Researcher: Which surface of the target does this nanobody cover?

Modeller: A helical face of a PH domain-containing protein from Chitinophaga. Two stretches of helix present alanines and larger hydrophobic side chains, along with polar and charged ones.

Researcher: Here is the target sequence: MEVSSQTSDLEQINDWKAAIDAARDALRSMRSQLEQAAFTKKDDEFRAQIEHFQNQFIRQMEVADEMHHDLRQSAKKISNNGQLTVLHDDRPVEDLDTLNDRMLTFRKLYNELQKEFDAFIAF

And here is the starting nanobody: QLQLVETGGGLVKPGGSLRLSCVVSGFRFLLAAFAWVRQAPGKELEWVSSINVFINFTYYEDSVKGRFTISTDNAKNTLYLQMSSLKPEDTAVYYCARIRLVNGEPHFDHWGQGTQVTVSS

Folding the sequences together gives this model.
């Protein structure tokens, strides 16, 4: 059982959209865990930590939504220019290297937040 | 060029341990998902374990939970399968493969050549 095919630019962008969707789902799950944890302690330091993670999850979700939107716009541009992408000169299509760098930056910040949260919730 | 290369297979006694490696090149490793899939002699391919490297999430087939651990060394673009408490029924050729979602369904679109694991007295 082997599937062999060349990945197109559109397929790559769609793979990245799926990765962002997975991160959005994970962020929603962590927010739910945070809400449950908020009922367990009442001291000011704990509440400050709850507030910190709330703000971080909101911010990271906003970045995920922005990335998803930009990936969708890039896919639309490529689809409209799909047969002629190497020939277009009127405006840049966001190139795959730029999108890749943004995806790696997102991953780094997301994973740092996840690690910090996992340590918090386990304590 | 998109390549996956498995190593680390061999002969091991029941109850033993073995670590498989899969070196990945030509992919954007940190943005991808990968699986270990095995094929025992005369049997169909069986999914064993997978990792979404982007969100660092791991998944296991029920029969290997608690015995096998999937992991990565991101600096080396390398996927691992640490196998312990090995049983004769774990005997198979083990492949690493890249996972891609097509219309919400997982597909394995790139494969390594496989590495043989034999569990025998």
């Amino acid at each position: 059982m082997e599937v062999s095919s060349q990945t197109s630019d559109l397929e790559q962008i769609n793979d990245w959209k799926a990765a962002i969707d997975a991160a959005r789902d994970a962020l929603r799950s962590m927010r739910s865990q945070l809400e449950q944890a908020a009922f367990t302690k009442k001291d000011d330091e704990f509440r400050a930590q709850i507030e910190h993670f709330q703000n971080q999850f909101i911010r990271q979700m906003e970045v995920a939504d922005e990335m998803h939107h930009d990936l969708r716009q890039s896919a639309k541009k490529i689809s409209n220019n799909g047969q002629l992408t190497v020939l277009h000169d009127d405006r840049p299509v966001e190139d795959l290297d730029t999108l890749n760098d943004r995806m790696l930056t997102f991953r780094k910040l997301y994973n740092e937040l996840q690690k910090e949260f996992d340590a918090f919730i386990a304590f | 060029q998109l390549q996956l290369v498995e190593t680390g297979g061999g002969l091991v006694k029941p109850g033993g341990s073995l670590r498989l490696s899969c070196v990945v090149s030509g992919f954007r490793f940190l943005l991808a998902a990968f699986a270990w899939v095995r094929q025992a002699p005369g049997k169909e391919l069986e999914w064993v374990s997978s990792i979404n490297v982007f969100i660092n999430f791991t998944y296991y087939e029920d029969s290997v939970k608690g015995r096998f651990t999937i992991s990565t060394d991101n600096a080396k673009n390398t996927l691992y399968l640490q196998m312990s408490s090995l049983k004769p029924e774990d005997t198979a050729v083990y492949y690493c493969a890249r996972i891609r979602l097509v219309n919400g369904e997982p597909h394995f679109d790139h494969w390594g050549q496989g590495t043989q694991v034999t569990v025998s007295s």

How does it sit on that face?

Modeller: The structures and the effects of each mutation are inferred from computed predictions, not measured. Numbering runs sequentially along each chain, without an antibody scheme. In the binder's CDR1, Arg28, Leu30 and Leu31 cover the target's Trp16, Asn100, Met103, Leu104 and Arg107. In CDR2, Phe54 and Ile55 lie across both helical stretches. In CDR3, Arg100 pairs with target Glu11 and Asp15, and Leu101 rests on target Ala18. Each mutant is compared with the template, meaning the best design so far.

Researcher: My claim is that the N56T mutant binds better than the starting design. Agree or disagree?

Modeller: Agree, it is predicted to bind far better. In CDR2, the binder's Asn56 only grazes target Gln114, whereas Thr56 hydrogen-bonds to target Asn111. The backbone of binder Phe54 also gains a hydrogen bond to Asn111, although binder Arg100 loses its salt bridge to Glu11. Threonine's short, branched side chain may help settle the loop against the helix. This mutant becomes the template.

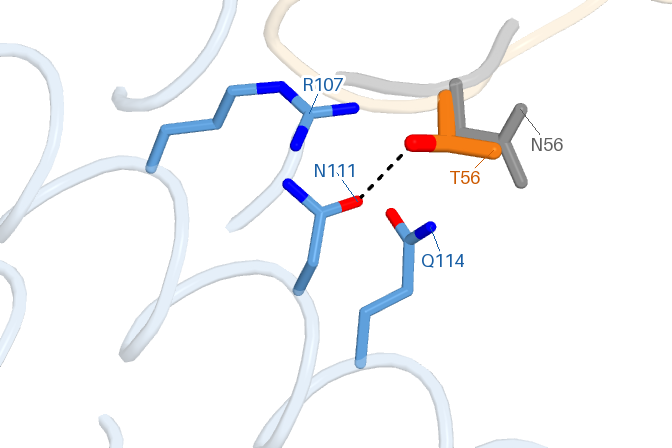
N56T is shown with the old side chain in gray, the new one in orange, and target Arg107, Asn111 and Gln114 in blue. Here and below, any dashes link polar atoms that lie close in one sampled model; the description keeps to bonds found in a majority of the models.

Researcher: Does L31F+F57K weaken binding?

Modeller: No, it strengthens predicted binding. In CDR1, Phe31 lies against target Trp16, Met103 and Leu104, as leucine does. In CDR2, neither Phe57 nor Lys57 keeps a contact with the target. Elsewhere, binder Phe54 recovers a backbone hydrogen bond to target Arg107, binder Leu30 loses its own along with its packing on Leu104, and binder Arg100 stops resting on Asp15. An aromatic ring may suit the hydrophobic patch, but the mutations come together, so neither can take the credit. Both enter the template.

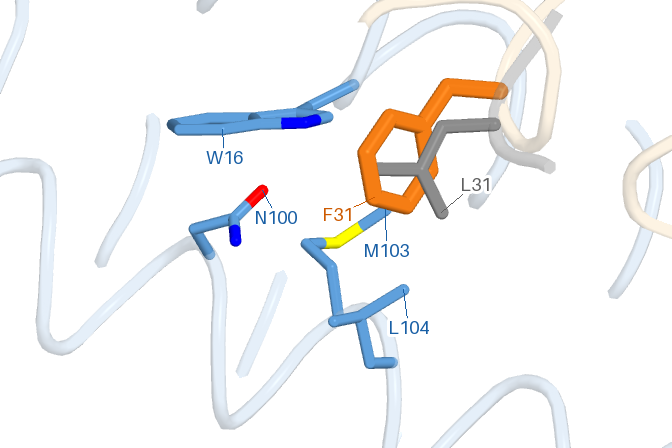
L31F is shown with target Trp16, Asn100, Met103 and Leu104.

Researcher: R28E: good idea or bad idea for binding?

Modeller: Neither, really. Modelled binding holds steady. In this template, Arg28 of CDR1 leans on target Gln12. Glu28 instead puts a negative charge near target Asp15. Like charges repel, yet no clear penalty appears, which suggests that little depends on this side chain. The template keeps Arg28.

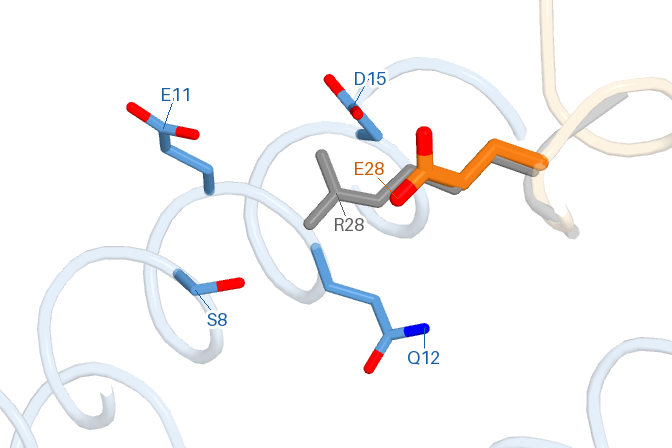
R28E is shown with target Ser8, Glu11, Gln12 and Asp15.

Researcher: Suppose I claim that F31D binds better than the template. Do you agree?

Modeller: I disagree; it is predicted to bind far worse. The binder's Asp31 still touches target Trp16 and even hydrogen-bonds to it, but the ring's contacts with Met103 and Leu104 are gone. So is a salt bridge that the template makes between binder Arg98 and target Asp15. A carboxylate is costly to strip of water, and the new bond probably cannot repay that cost on a hydrophobic patch. Phe31 stays.

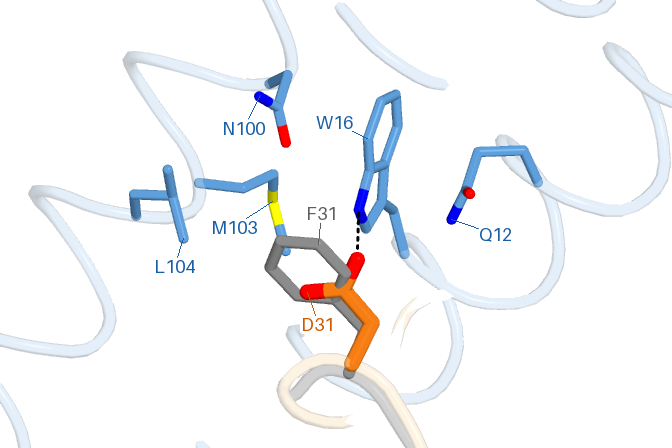
F31D is shown with target Gln12, Trp16, Asn100, Met103 and Leu104.

Researcher: Does L101R weaken binding?

Modeller: No, the prediction is that it strengthens it. In the template, Leu101 of CDR3 has no lasting contact with the target, and Arg101 makes none either. The mutation swaps a hydrophobic side chain for a charged one that is comfortable in water, but the contacts do not explain the gain. Arg101 is carried forward in the new template.

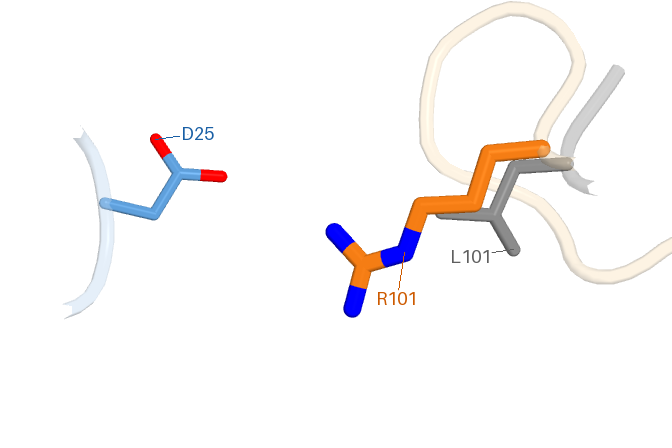
L101R is shown with target Asp25.

Researcher: Is R28H a good idea or a bad one for binding?

Modeller: Neither. Predicted affinity stays about level. The binder's Arg28 here rests on target Gln12 and hydrogen-bonds to it, while the shorter His28 only brushes Gln12 and Asn100. With glutamate also tolerated, arginine's contacts at this position look dispensable. The template is unchanged.

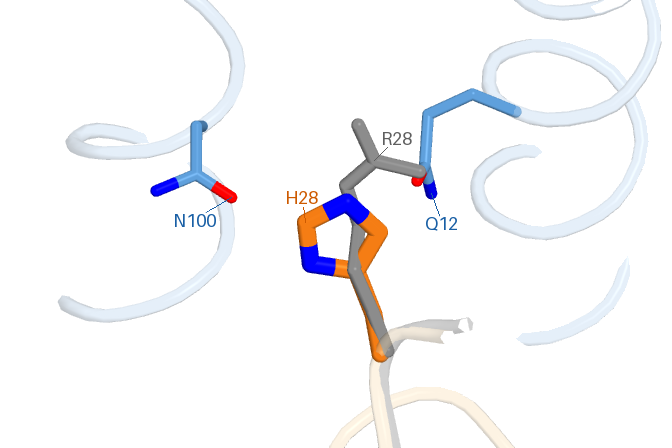
R28H is shown with target Gln12 and Asn100.

Researcher: Claim: the R98Y mutant is a better binder than the template. Agree or disagree?

Modeller: Disagree; its computed binding is worse. Arg98, in the binder's CDR3, forms a salt bridge with target Asp15. Tyr98 reaches the same aspartate, but with a hydrogen bond from an uncharged side chain. The likely lesson is that this acidic spot prefers an opposite charge to a neutral donor. The template keeps Arg98.

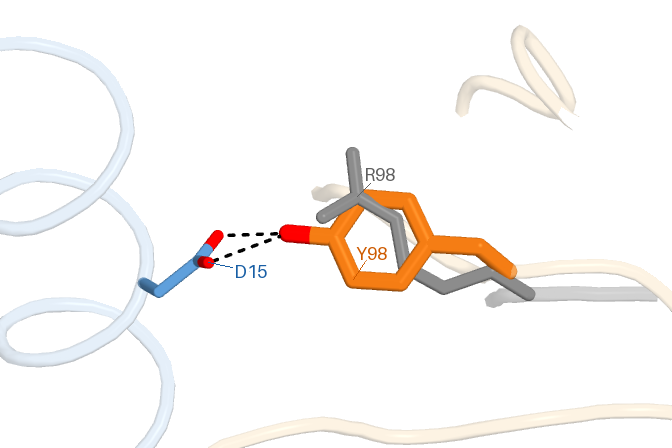
R98Y is shown with target Asp15.

Researcher: Does V53G+T56N weaken binding?

Modeller: Yes, by a large margin in the prediction. Both mutations are in CDR2. Gly53 keeps valine's backbone hydrogen bond to target Arg107, and Asn56 bonds to target Asn111 as threonine does. What disappears is the bond from the binder's Phe54 backbone to Asn111, the one that appears with N56T. Threonine may therefore matter more for how it positions the loop than for its own bond. Glycine could also loosen the loop, though, and this mutant cannot separate the two effects. Neither mutation is kept.

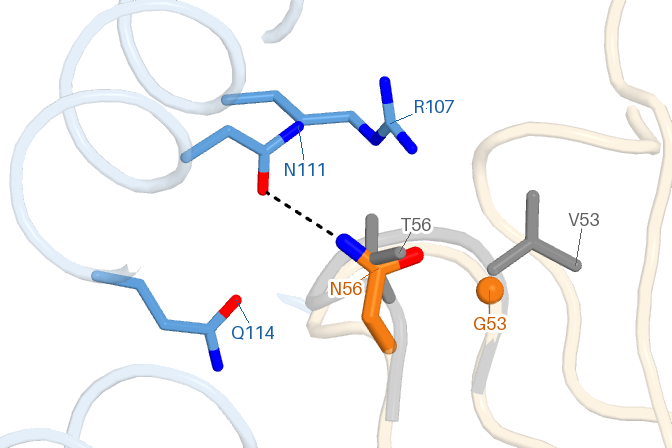
V53G+T56N is shown with target Arg107, Asn111 and Gln114.

Researcher: What about F31D+I55V, good idea or bad?

Modeller: Bad idea; predicted binding drops. The binder's Asp31 again touches and hydrogen-bonds to target Trp16 while giving up Met103 and Leu104. In CDR2, Val55 preserves isoleucine's packing against target Ala22, Ala23 and Tyr110, and its backbone bond to Gln114. Binder Arg98 again loses its salt bridge to Asp15, but binder Arg28 gains a hydrogen bond to target Asn100, and binder Arg100 a salt bridge to Glu11. Those gains may be why the drop is milder than with F31D alone. Aspartate is the likelier cause of the loss, and the template stays as it is.

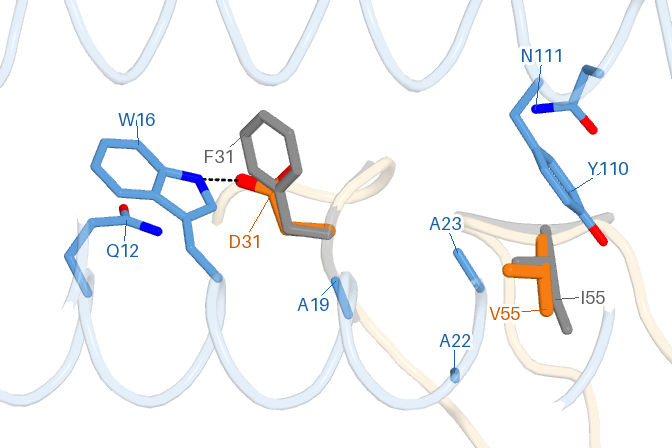
F31D+I55V is shown with target Gln12, Trp16, Ala19, Ala22, Ala23, Tyr110 and Asn111.

Researcher: I claim F54T improves on the template. Agree or disagree?

Modeller: Disagree; it is expected to bind far worse. The binder's Phe54 spans target Ala19 and Ile20 on one helix and Met103, Phe106 and Arg107 on the other, while its backbone bonds to Arg107 and Asn111. With Thr54, the nanobody cannot be placed reliably, so there are no new contacts to interpret. A small, polar side chain presumably leaves much of that hydrophobic space empty. Phe54 stays.

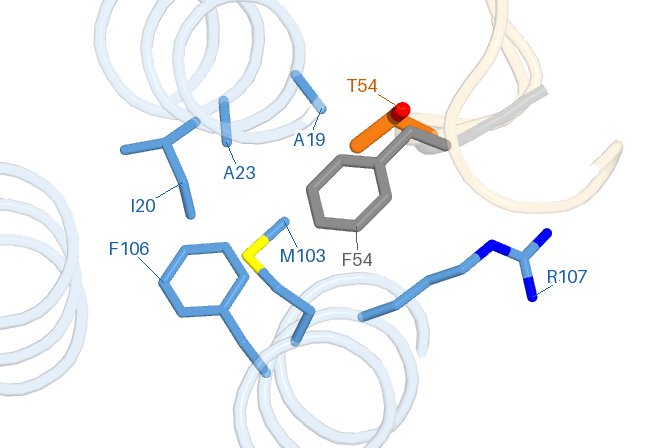
F54T is laid onto the template's pose, with target Ala19, Ile20, Ala23, Met103, Phe106 and Arg107.

Researcher: Does V53W weaken binding?

Modeller: Yes, modelled binding is far weaker. The binder's Trp53 keeps valine's backbone bond to target Arg107 and adds packing against it, and binder Thr56 gains a hydrogen bond to the same arginine. These added contacts do not account for the loss. One possibility is that so bulky a ring strains the loop next to Phe54. The template retains Val53.

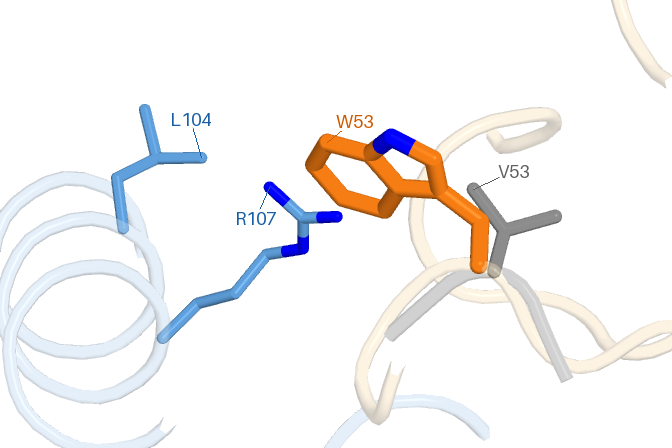
V53W is shown with target Leu104 and Arg107.

Researcher: F54R: good or bad for binding?

Modeller: Bad; predicted affinity falls steeply. Where the binder's Phe54 nestles between the helices, Arg54 yields no trustworthy arrangement of the complex. Arginine is large enough, but it would bring a positive charge into a mostly hydrophobic site beside the target's own Arg107, which plausibly disfavors it. The mutation is not kept.

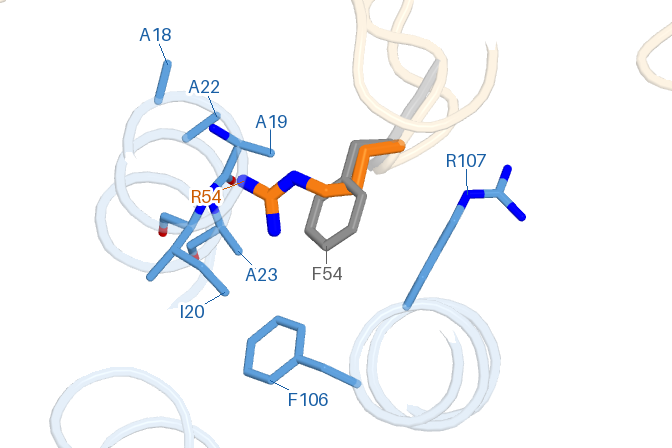
F54R is laid onto the template's pose, with target Ala18, Ala19, Ile20, Ala22, Ala23, Phe106 and Arg107.

Researcher: Claim: F54I makes a better binder than the template. Agree or disagree?

Modeller: Disagree; it too is predicted to bind far worse. The template's well-defined packing around binder Phe54 gives way to an uncertain placement of the nanobody. Isoleucine is hydrophobic, so that property alone seems insufficient. Taken with threonine and arginine, it suggests that the site around target Ile20, Met103 and Phe106 needs the size and flat shape of an aromatic ring. Phe54 remains.

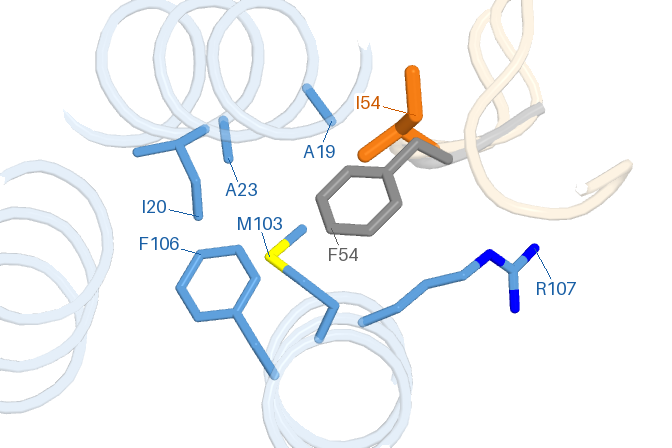
F54I is shown with target Ala19, Ile20, Ala23, Met103, Phe106 and Arg107.

Researcher: Does F31V weaken binding?

Modeller: No, predicted binding looks unaffected. The binder's Val31 keeps the contact with target Trp16 but lacks phenylalanine's reach to Met103 and Leu104. Aspartate loses those same contacts and fares far worse, so its penalty probably comes more from its charge than from its small size. Valine offers no clear gain, and the template keeps Phe31.

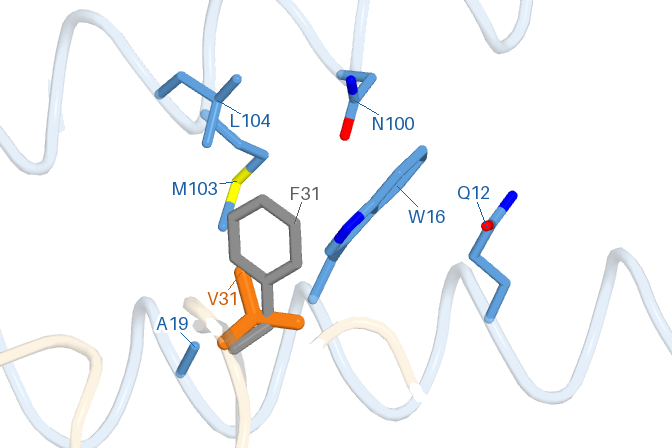
F31V is shown with target Gln12, Trp16, Ala19, Asn100, Met103 and Leu104.

Researcher: Is F31E+I55Y a good idea or a bad idea?

Modeller: A bad idea; computed binding drops sharply. The nanobody adopts a different pose, in which neither Glu31 nor Tyr55 holds on to the target. That forfeits the packing of binder Phe31 against Trp16, Met103 and Leu104, and of binder Ile55 against Ala22, Ala23 and Tyr110, plus its backbone bond to Gln114. Glutamate may share aspartate's difficulty, and tyrosine may be too bulky, but neither is tested alone. The template is unchanged.

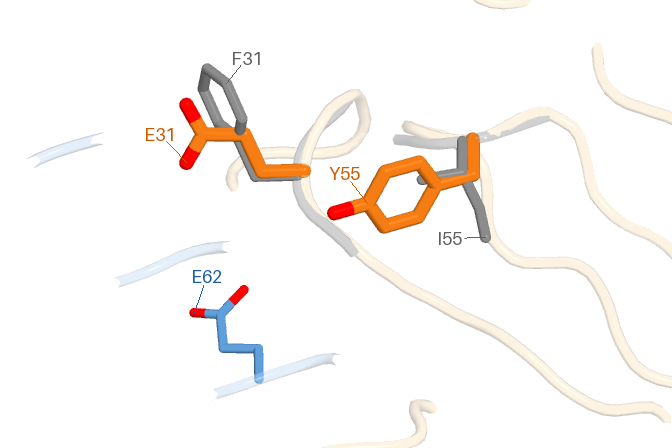
F31E+I55Y is shown with target Glu62, with the template binder laid onto the mutant's pose.

Researcher: Which design ranks best overall?

Modeller: The one carrying L31F+N56T+F57K+L101R. It is predicted to bind far better than the starting design, and its interface is modelled with confidence. Its sequence is: QLQLVETGGGLVKPGGSLRLSCVVSGFRFLFAAFAWVRQAPGKELEWVSSINVFITKTYYEDSVKGRFTISTDNAKNTLYLQMSSLKPEDTAVYYCARIRRVNGEPHFDHWGQGTQVTVSS

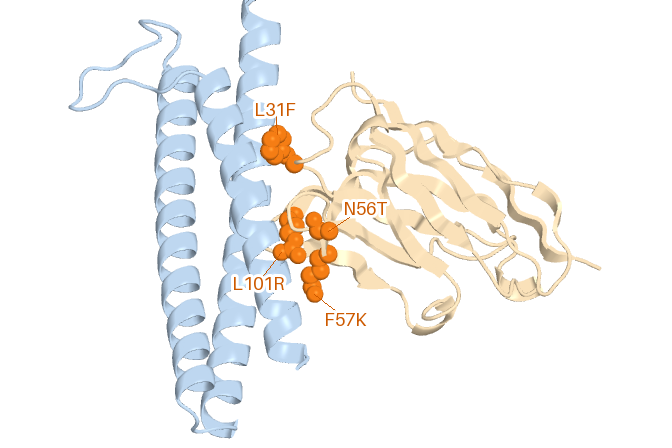
The whole final complex is shown with the target in pale blue, the binder in pale orange, and the side chains that differ from the start as orange spheres.

Researcher: So what does this target want from a binder?

Modeller: The predictions favor an interface built around CDR2. Binder Phe54 lays its ring between the helices, and none of the replacements tried can stand in for it. Around it, they favor a compact Val53, Ile55 against target Ala22, Ala23 and Tyr110, and Thr56 at target Asn111, with the loop's backbone bonding to Arg107, Asn111 and Gln114. The case for Ile55 is less direct, since it never changes alone.

They also favor a hydrophobic side chain at binder position 31 against target Trp16, with phenylalanine and valine about equal, and a positive Arg98 opposite target Asp15. Binder position 28 is tolerant. Arg101 is preferred to leucine without an evident contact, and the separate effect of Lys57 is unknown.

The predictions argue against an acidic residue at binder position 31, losing the ring at 54, tryptophan at 53, and trading the salt bridge at 98 for a neutral hydrogen bond.